# Mutating a minibinder against a toxin-antitoxin module protein

The target is a putative component of a toxin-antitoxin plasmid stabilization module from Microbacteriaceae, and the sequence used here may be a single domain of it.

Target sequence: MPDDEVDLSQWDYALSARDDAYVLKELRKLKASSYAVGKLERAMERVQKGTAKPGECGPVRGDVWELRVNYDNRWYRLLYARTGDRFVALYIGAKKTNKLDPSWTDTAEGRLKEHRSRQ

The starting design was a helical minibinder of 72 residues: MTMEEAEAELDRRRREIDRMEREGRPPEEIKRKLRESLEFAREAFREYGGSLRGQFAKAFIVYAKRRLEALQ

The two are predicted to dock like this:
């Protein structure tokens, strides 16, 4: 393969008050494998290009959308928003139960507000 | 240098800067460390910043710029 790199140039990442990317810290806490991260990156690239697969993404609440990636019997859910021609990654979790946790969406909405205030 | 090595290096530099601040080191020394580290982070971002895994470099750039501004 001459080039396996993805292009995520239209993606931004919500930062904490200490300027740490929330999503990267969450991915490390989830112990997401390089394969899971790679599948996530390719899905993010598809969202950026407008070529998301059926069921891969959809609206959740307000301005927040969800991107879903399955790997090794876990569903990774990336919460994000569109800002103009760009996207901002807000939160990532992995589903352990069949119940949705609205606290993930509350967190993402708060981080989106914080992100917009820094722009 | 690999992406993982670059991330580890920037993590180490952030810890060093935090320690320098706790020790009350002169602002000029902290600024120099920040500027050196910012140069490294910009190079890492050029190399890896097109991917999710490489966003550690962008985050460090934001951190370093904010710290430099605060030390004026």
């Amino acid at each position: 393969m001459p080039d396996d790199e993805v292009d995520l140039s239209q993606w931004d990442y919500a930062l904490s008050a200490r300027d740490d990317a929330y999503v990267l810290k969450e991915l490390r806490k989830l112990k997401a494998s390089s394969y899971a991260v790679g599948k996530l990156e390719r899905a993010m690239e598809r969202v950026q290009k407008g070529t998301a697969k059926p069921g891969e993404c959809g609206p959740v609440r307000g301005d927040v959308w969800e991107l879903r990636v399955n790997y090794d019997n876990r569903w990774y859910r990336l919460l994000y928003a569109r800002t103009g021609d760009r996207f901002v990654a807000l939160y990532i979790g992995a589903k352990k139960t069949n119940k949705l946790d609205p606290s993930w969406t509350d967190t993402a909405e708060g981080r989106l507000k914080e992100h917009r205030s820094r722009q | 240098m690999t992406m993982e090595e670059a991330e580890a290096e920037l993590d180490r530099r952030r810890r060093e800067i935090d320690r320098m601040e706790r020790e009350g080191r002169p602002p000029e020394e902290i600024k120099r460390k920040l500027r050196e580290s910012l140069e490294f982070a910009r190079e890492a971002f050029r190399e890896y910043g097109g991917s999710l895994r490489g966003q550690f470099a962008k985050a460090f750039i934001v951190y370093a710029k904010r710290r430099l501004e605060a030390l004026q």

The site on the target combined a helical surface (including L24, L27, R28, V37, L40, E41 and M44), strand residues such as W11 and Y13, and loops around L8 and R18 to A21. All structures here were computed, and every change in binding reflects how a structure prediction model rated the variant's interface, with nothing measured. Each step introduced one or two mutations into the reference, meaning the best design up to that point.

## Helix 3 and the target's R18 loop

Step 1 made the change F45L/R53P, and the predicted hold on the target became far looser. The binder's F45, in helix 2, had no steady contact with the target. Its R53, in helix 3, had rested against target V37 and engaged target E41 through a salt bridge and a backbone hydrogen bond. Proline has neither the charge nor the backbone NH for those bonds. However, the variant could not be placed on the target with confidence, and the loss could not be assigned to either mutation alone.

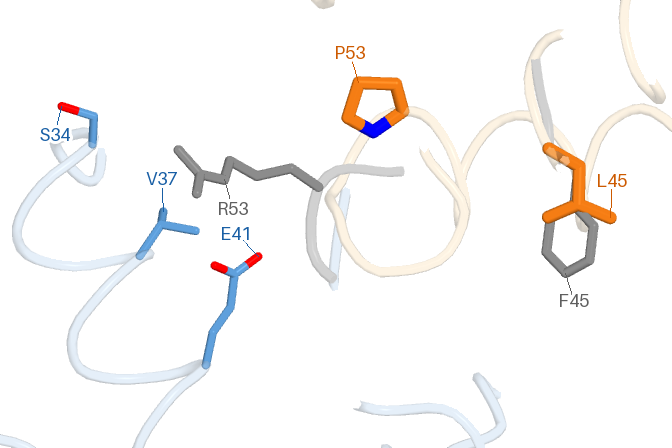
F45L/R53P laid onto the reference pose near target S34, V37 and E41, with old side chains in gray, new ones in orange and target residues in blue. Only one of the repeated predictions is pictured each time, with dashes for its possible hydrogen bonds; some don't hold up in repeat predictions, and the text doesn't count them.

In step 2, the R14I variant was predicted to bind far less tightly than the reference. From helix 1, the binder's R14 had formed a hydrogen bond to the backbone of target R18 and a salt bridge with target D20. Isoleucine can do neither with its side chain, and no reliable binding mode emerged. This suggested that the target loop needed a positive hydrogen bond donor opposite it.

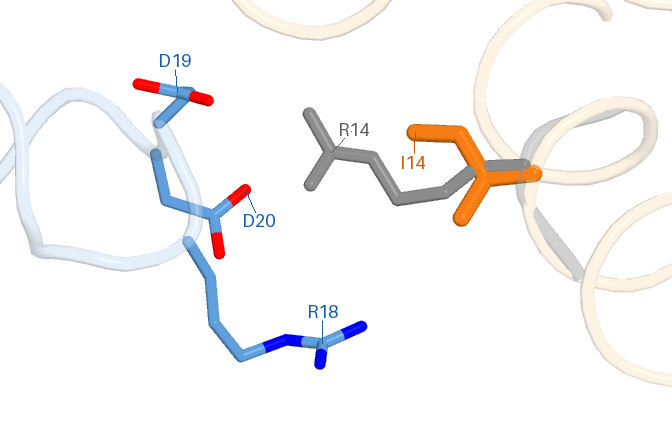
R14I laid onto the reference pose beside target R18, D19 and D20.

Introducing R14N/R53N in step 3 gave much looser predicted binding. Asparagine can form hydrogen bonds, but it is short and neutral, so the salt bridges to target D20 and E41 were both forfeited. The variant's placement was uncertain, and the share of each mutation remained unknown.

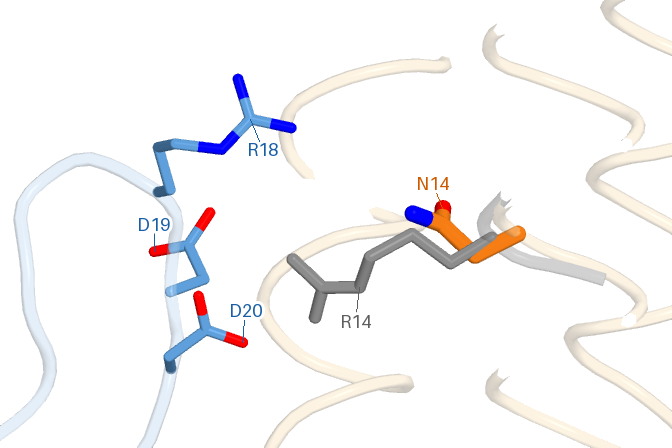
R14N laid onto the reference pose next to target R18, D19 and D20.

The binder bearing R53E/Q55L, in step 4, underperformed the reference in the prediction. R53E put a negative charge where the binder had paired with target E41, while Q55L removed the polar tip of a helix 3 side chain that lay against target Y13. Either might have mattered, and the model offered no dependable complex to tell them apart.

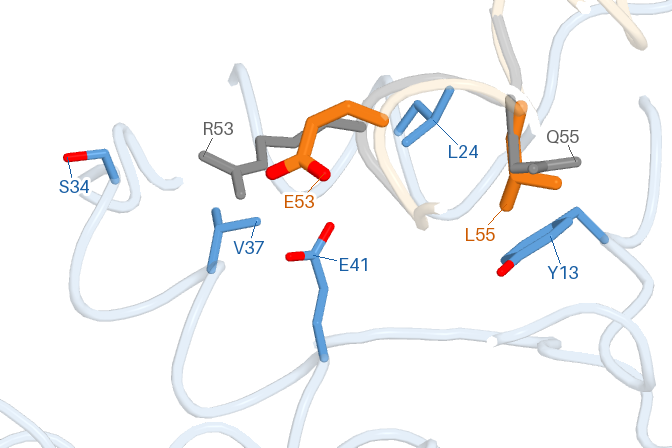
R53E/Q55L laid onto the reference pose among target Y13, L24, V37 and E41.

The F56S/R66E variant of step 5 was expected to bind far less avidly than the reference. The binder's F56 had only grazed target L24, whereas its R66, farther along helix 3, had leaned on target D19 and formed a salt bridge with it. The pair of mutations removed an aromatic ring and reversed a charge, leaving no well-defined position on the target.

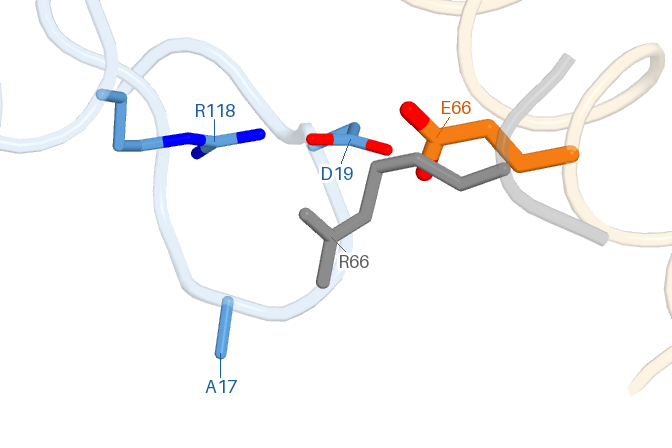
R66E with target A17, D19 and R118.

## Helix 1 charges and the contact with target Y13

What D18E did to predicted binding in step 6 was essentially nothing. The binder's D18, in helix 1, had formed a salt bridge with target R18, and the glutamate formed one too. The position evidently had room for a longer acid, and the starting design remained the reference.

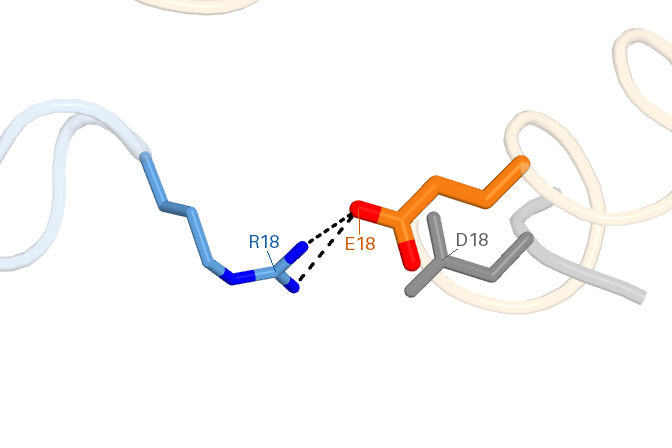
D18E opposite target R18.

Step 7 made the change E7D/Q55M, and the modelled hold grew far looser. The binder's E7, in helix 1, had paired with target R28, and aspartate keeps that charge with less reach. Methionine replaced the amide next to target Y13 with a nonpolar chain. With no trustworthy structure, it was unclear whether the shorter acid or the lost amide mattered more.

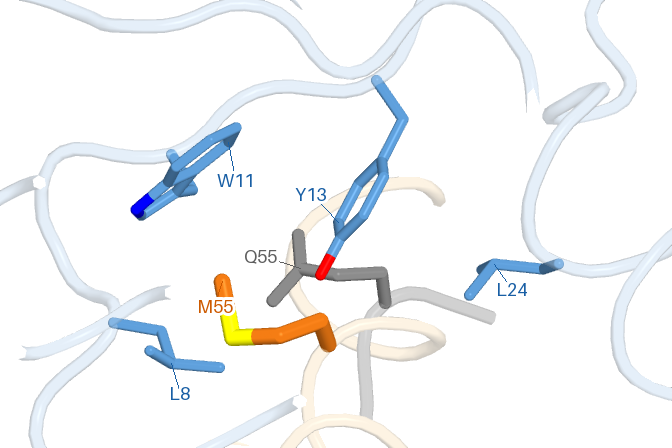
Q55M amid target L8, W11, Y13 and L24.

In step 8, the Q55R variant was predicted to bind far less tightly than the reference, and the model could not settle on a complex. Arginine is longer than glutamine and carries a full charge, which may have been hard to accommodate against the ring of target Y13.

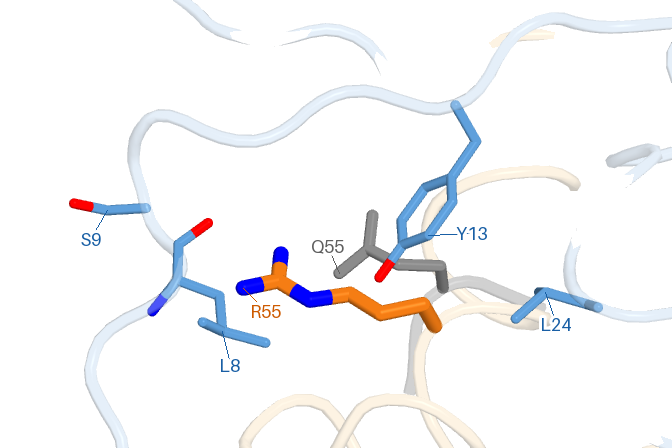
Q55R near target L8, S9, Y13 and L24.

Introducing Q55L alone in step 9 gave looser predicted binding, again without a reliable placement. This mutation was therefore enough to account for the decline in step 4. Leucine might seem a natural partner for target Y13, but it is branched and its side chain cannot form hydrogen bonds. Taken together, the variants at binder position 55 suggested a preference for a slim, neutral, polar side chain.

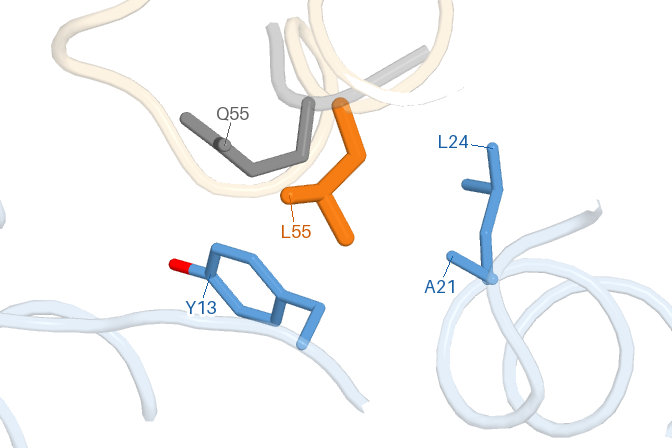
Q55L beside target Y13, A21 and L24.

## Around helix 3 and the loop before it

The binder bearing R14M/S51M, in step 10, underperformed the reference in the prediction. Methionine at position 14 kept some of arginine's length but none of its polar bonds to target R18 and D20. The binder's S51, in the loop before helix 3, had only brushed target V6, L8 and E41, and methionine added bulk there. The docking was uncertain, though the result agreed with the earlier losses of charge at position 14.

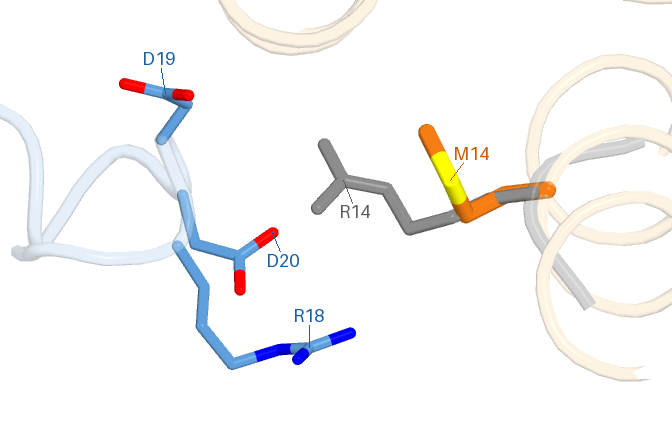
R14M laid onto the reference pose by target R18, D19 and D20.

The R66E variant of step 11 was expected to bind far less avidly than the reference. It yielded no convincing complex, and showed that this mutation sufficed for a loss like that in step 5. The binder's R66 had sat near both target D19 and target R118, so an acid might in principle have paired with the latter. The outcome suggested that complementing D19 mattered more.

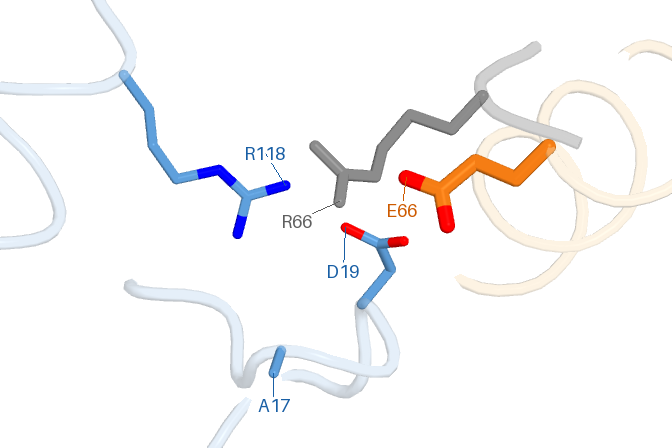
R66E in the vicinity of target A17, D19 and R118.

What L52Q did to predicted binding in step 12 was reduce it sharply. The binder's L52, at the start of helix 3, had nestled among target Y13, L24, L27, L40, E41 and M44, with its backbone hydrogen bonded to E41. The variant had no clear binding mode. Burying an amide in this mostly nonpolar pocket probably cost it water contacts that the target could not replace.

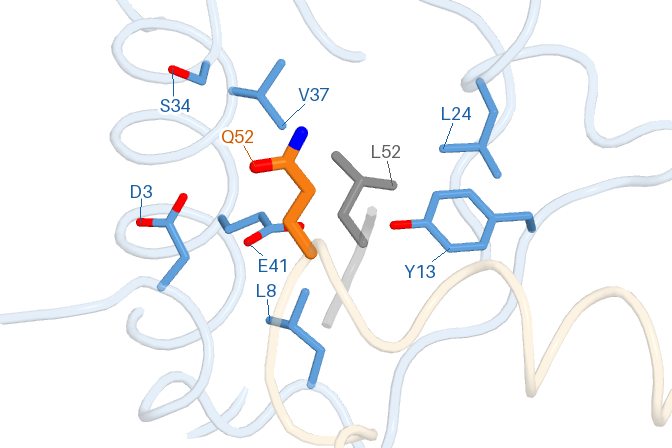
L52Q surrounded by target L8, Y13, L24, V37 and E41.

Step 13 made the change D18E/G50D, and the predicted hold became looser, with the binder's position left in doubt. D18E alone had been neutral, which pointed to G50D. The binder's G50, in the loop, had formed a backbone-to-backbone hydrogen bond with target L8. Glycine permits close approaches and unusual backbone angles, and aspartate may have hindered either.

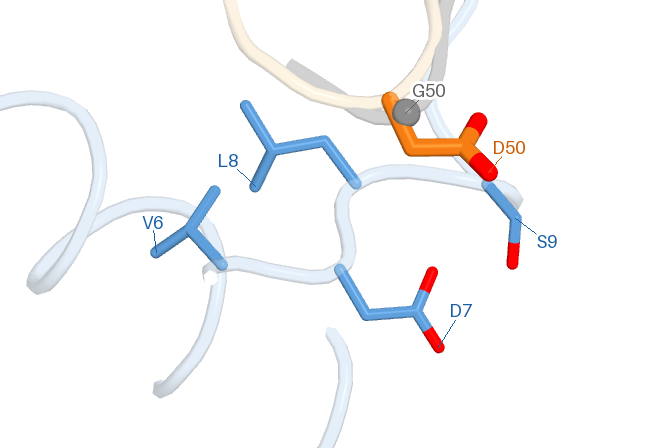
G50D alongside target V6, D7, L8 and S9.

In step 14, the R53P/A59P variant was predicted to bind far more tightly than the reference, and it became the new reference. The binder's P53 still rested on target V37, although the bonds from this position to target E41 were gone. Its A59, in helix 3, had only skimmed target L15, D19 and A21, whereas P59 sat firmly against L15. Elsewhere, binder L52 and Q55 both gained contact with target L8, binder G50 gained a backbone hydrogen bond with target V6, and L52 stopped pressing against target E41.

Proline is often tolerated in the first turn of a helix but tends to bend one farther in, so the pair may have reseated helix 3 on the nonpolar surface. Neither proline was tested alone. R53P had also been part of the large loss in step 1, so the same mutation appeared in opposite outcomes with different partners.

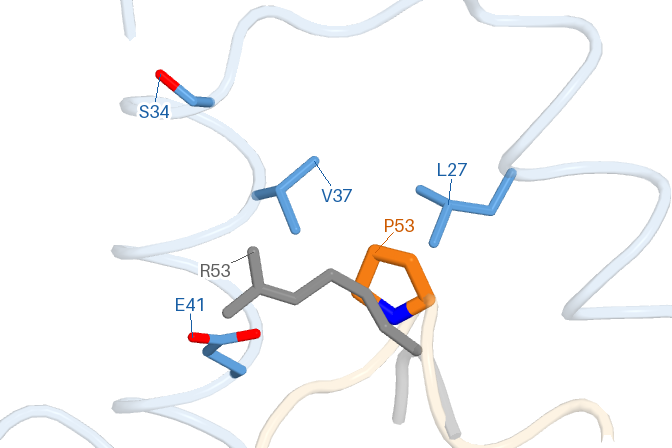
R53P near target L27, S34, V37 and E41.

## Helix 1 and neighboring positions

Introducing D18E into this reference in step 15 left predicted binding steady. The binder's D18 no longer had a stable contact, and the longer glutamate restored the salt bridge with target R18. That bridge brought no evident gain, perhaps because water competes well for exposed charges, and the mutation was not kept at this step.

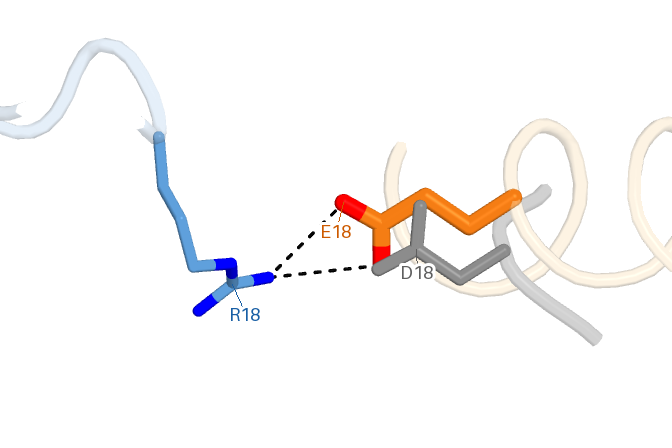
D18E facing target R18.

The binder bearing R14K, in step 16, outperformed the reference in the prediction and replaced it. Like the arginine, K14 formed a hydrogen bond to the backbone of target R18 and a salt bridge with target D20. It also lay against target D19 and bonded to its backbone. Unlike isoleucine, asparagine and methionine, lysine preserved the positive charge, and its smaller tip may have fitted the loop better than arginine's broad one.

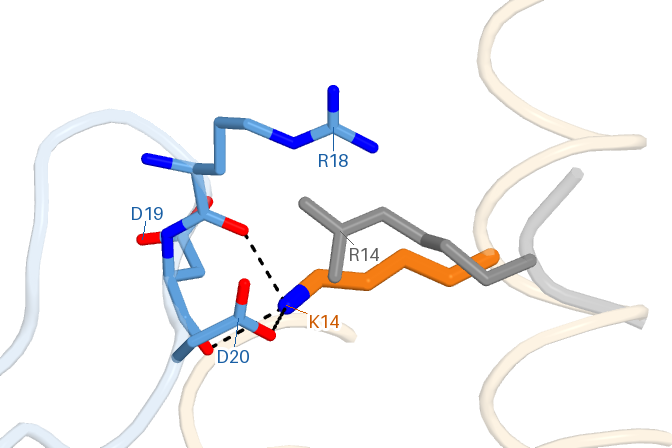
R14K with target R18, D19 and D20.

The D18E/F45L variant of step 17 was expected to bind more avidly than the reference, and both mutations were carried forward. Neither position had a steady target contact before or after. Binder L52 regained its close contact with target E41, while binder K14 lost its bond to the backbone of target D19. The earlier neutral results for D18E hinted at an indirect effect of F45L, but that mutation was never isolated, and the contacts did not explain the gain.

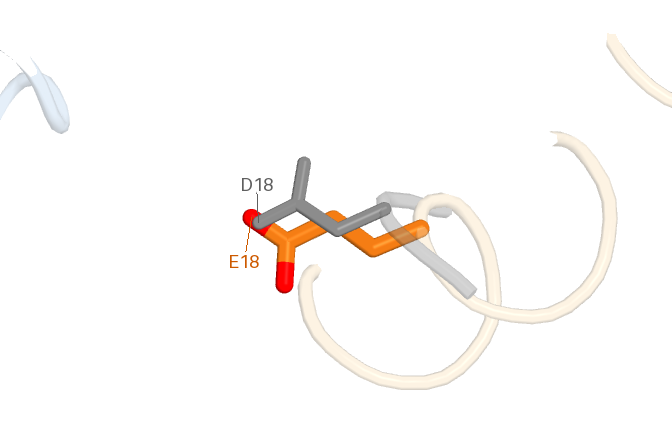
D18E, with no target residue close enough to be drawn.

What E7Y/F56Y did to predicted binding in step 18 was reduce it greatly. The binder's E7 had formed a salt bridge with target R28, whereas Y7 made no lasting contact. Binder Y56 settled against target L24, which F56 had only grazed. The lost salt bridge was a plausible cause, but a cost from the added hydroxyl at position 56 could not be excluded.

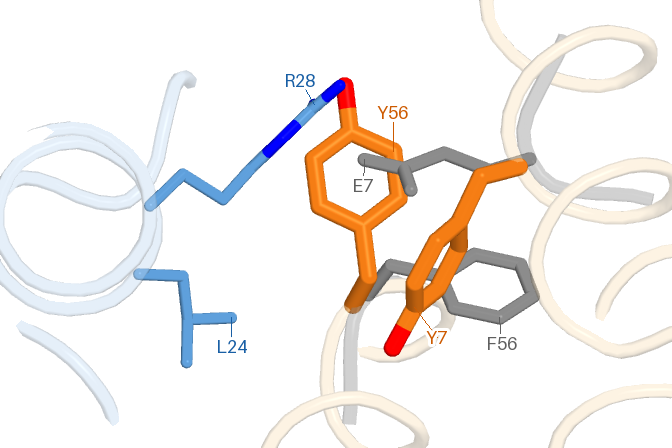
E7Y/F56Y with target L24 and R28.

## What the target wants from a binder

The best design overall came from step 17 and carried R14K/D18E/F45L/R53P/A59P. Its modelled interface was confident, and it was predicted to bind far better than the starting design.

Final sequence: MTMEEAEAELDRRKREIERMEREGRPPEEIKRKLRESLEFAREALREYGGSLPGQFAKPFIVYAKRRLEALQ

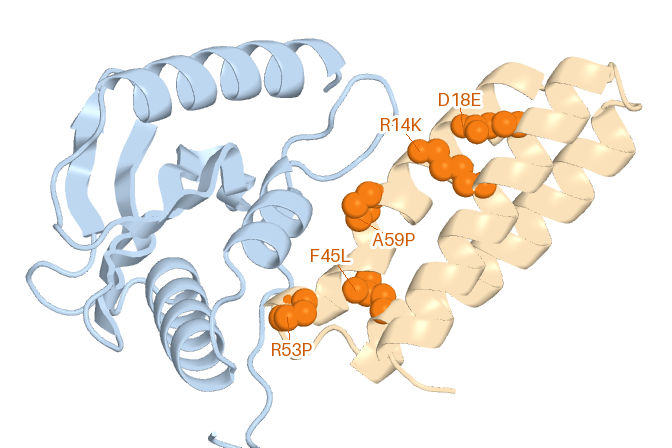
The whole final complex, with the target in pale blue, the binder in pale orange and the side chains that differ from the start as orange spheres.

The predictions favored a nonpolar center on helix 3. Binder L52 filled the pocket lined by target L8, Y13, L24, L27, L40 and M44. The prolines at 53 and 59, favored as a pair, met target V37 and target L15 and A21, respectively, and binder V62 also covered L15. Beside this center, the predictions favored glutamine at 55, which in the final model hydrogen bonded to target Y13, and probably glycine at 50 for a close backbone approach.

Around the edge, they favored a positive side chain at binder position 14, preferably lysine, for the backbone of target R18, and arginine at 66 for target D19. Glutamate at 7, facing target R28, appeared worth keeping, though it was never mutated alone. Either acid served at 18. The predictions argued against a polar side chain at 52, a nonpolar or positive one at 55, an uncharged one at 14, and an acid at 66 or, less certainly, at 50.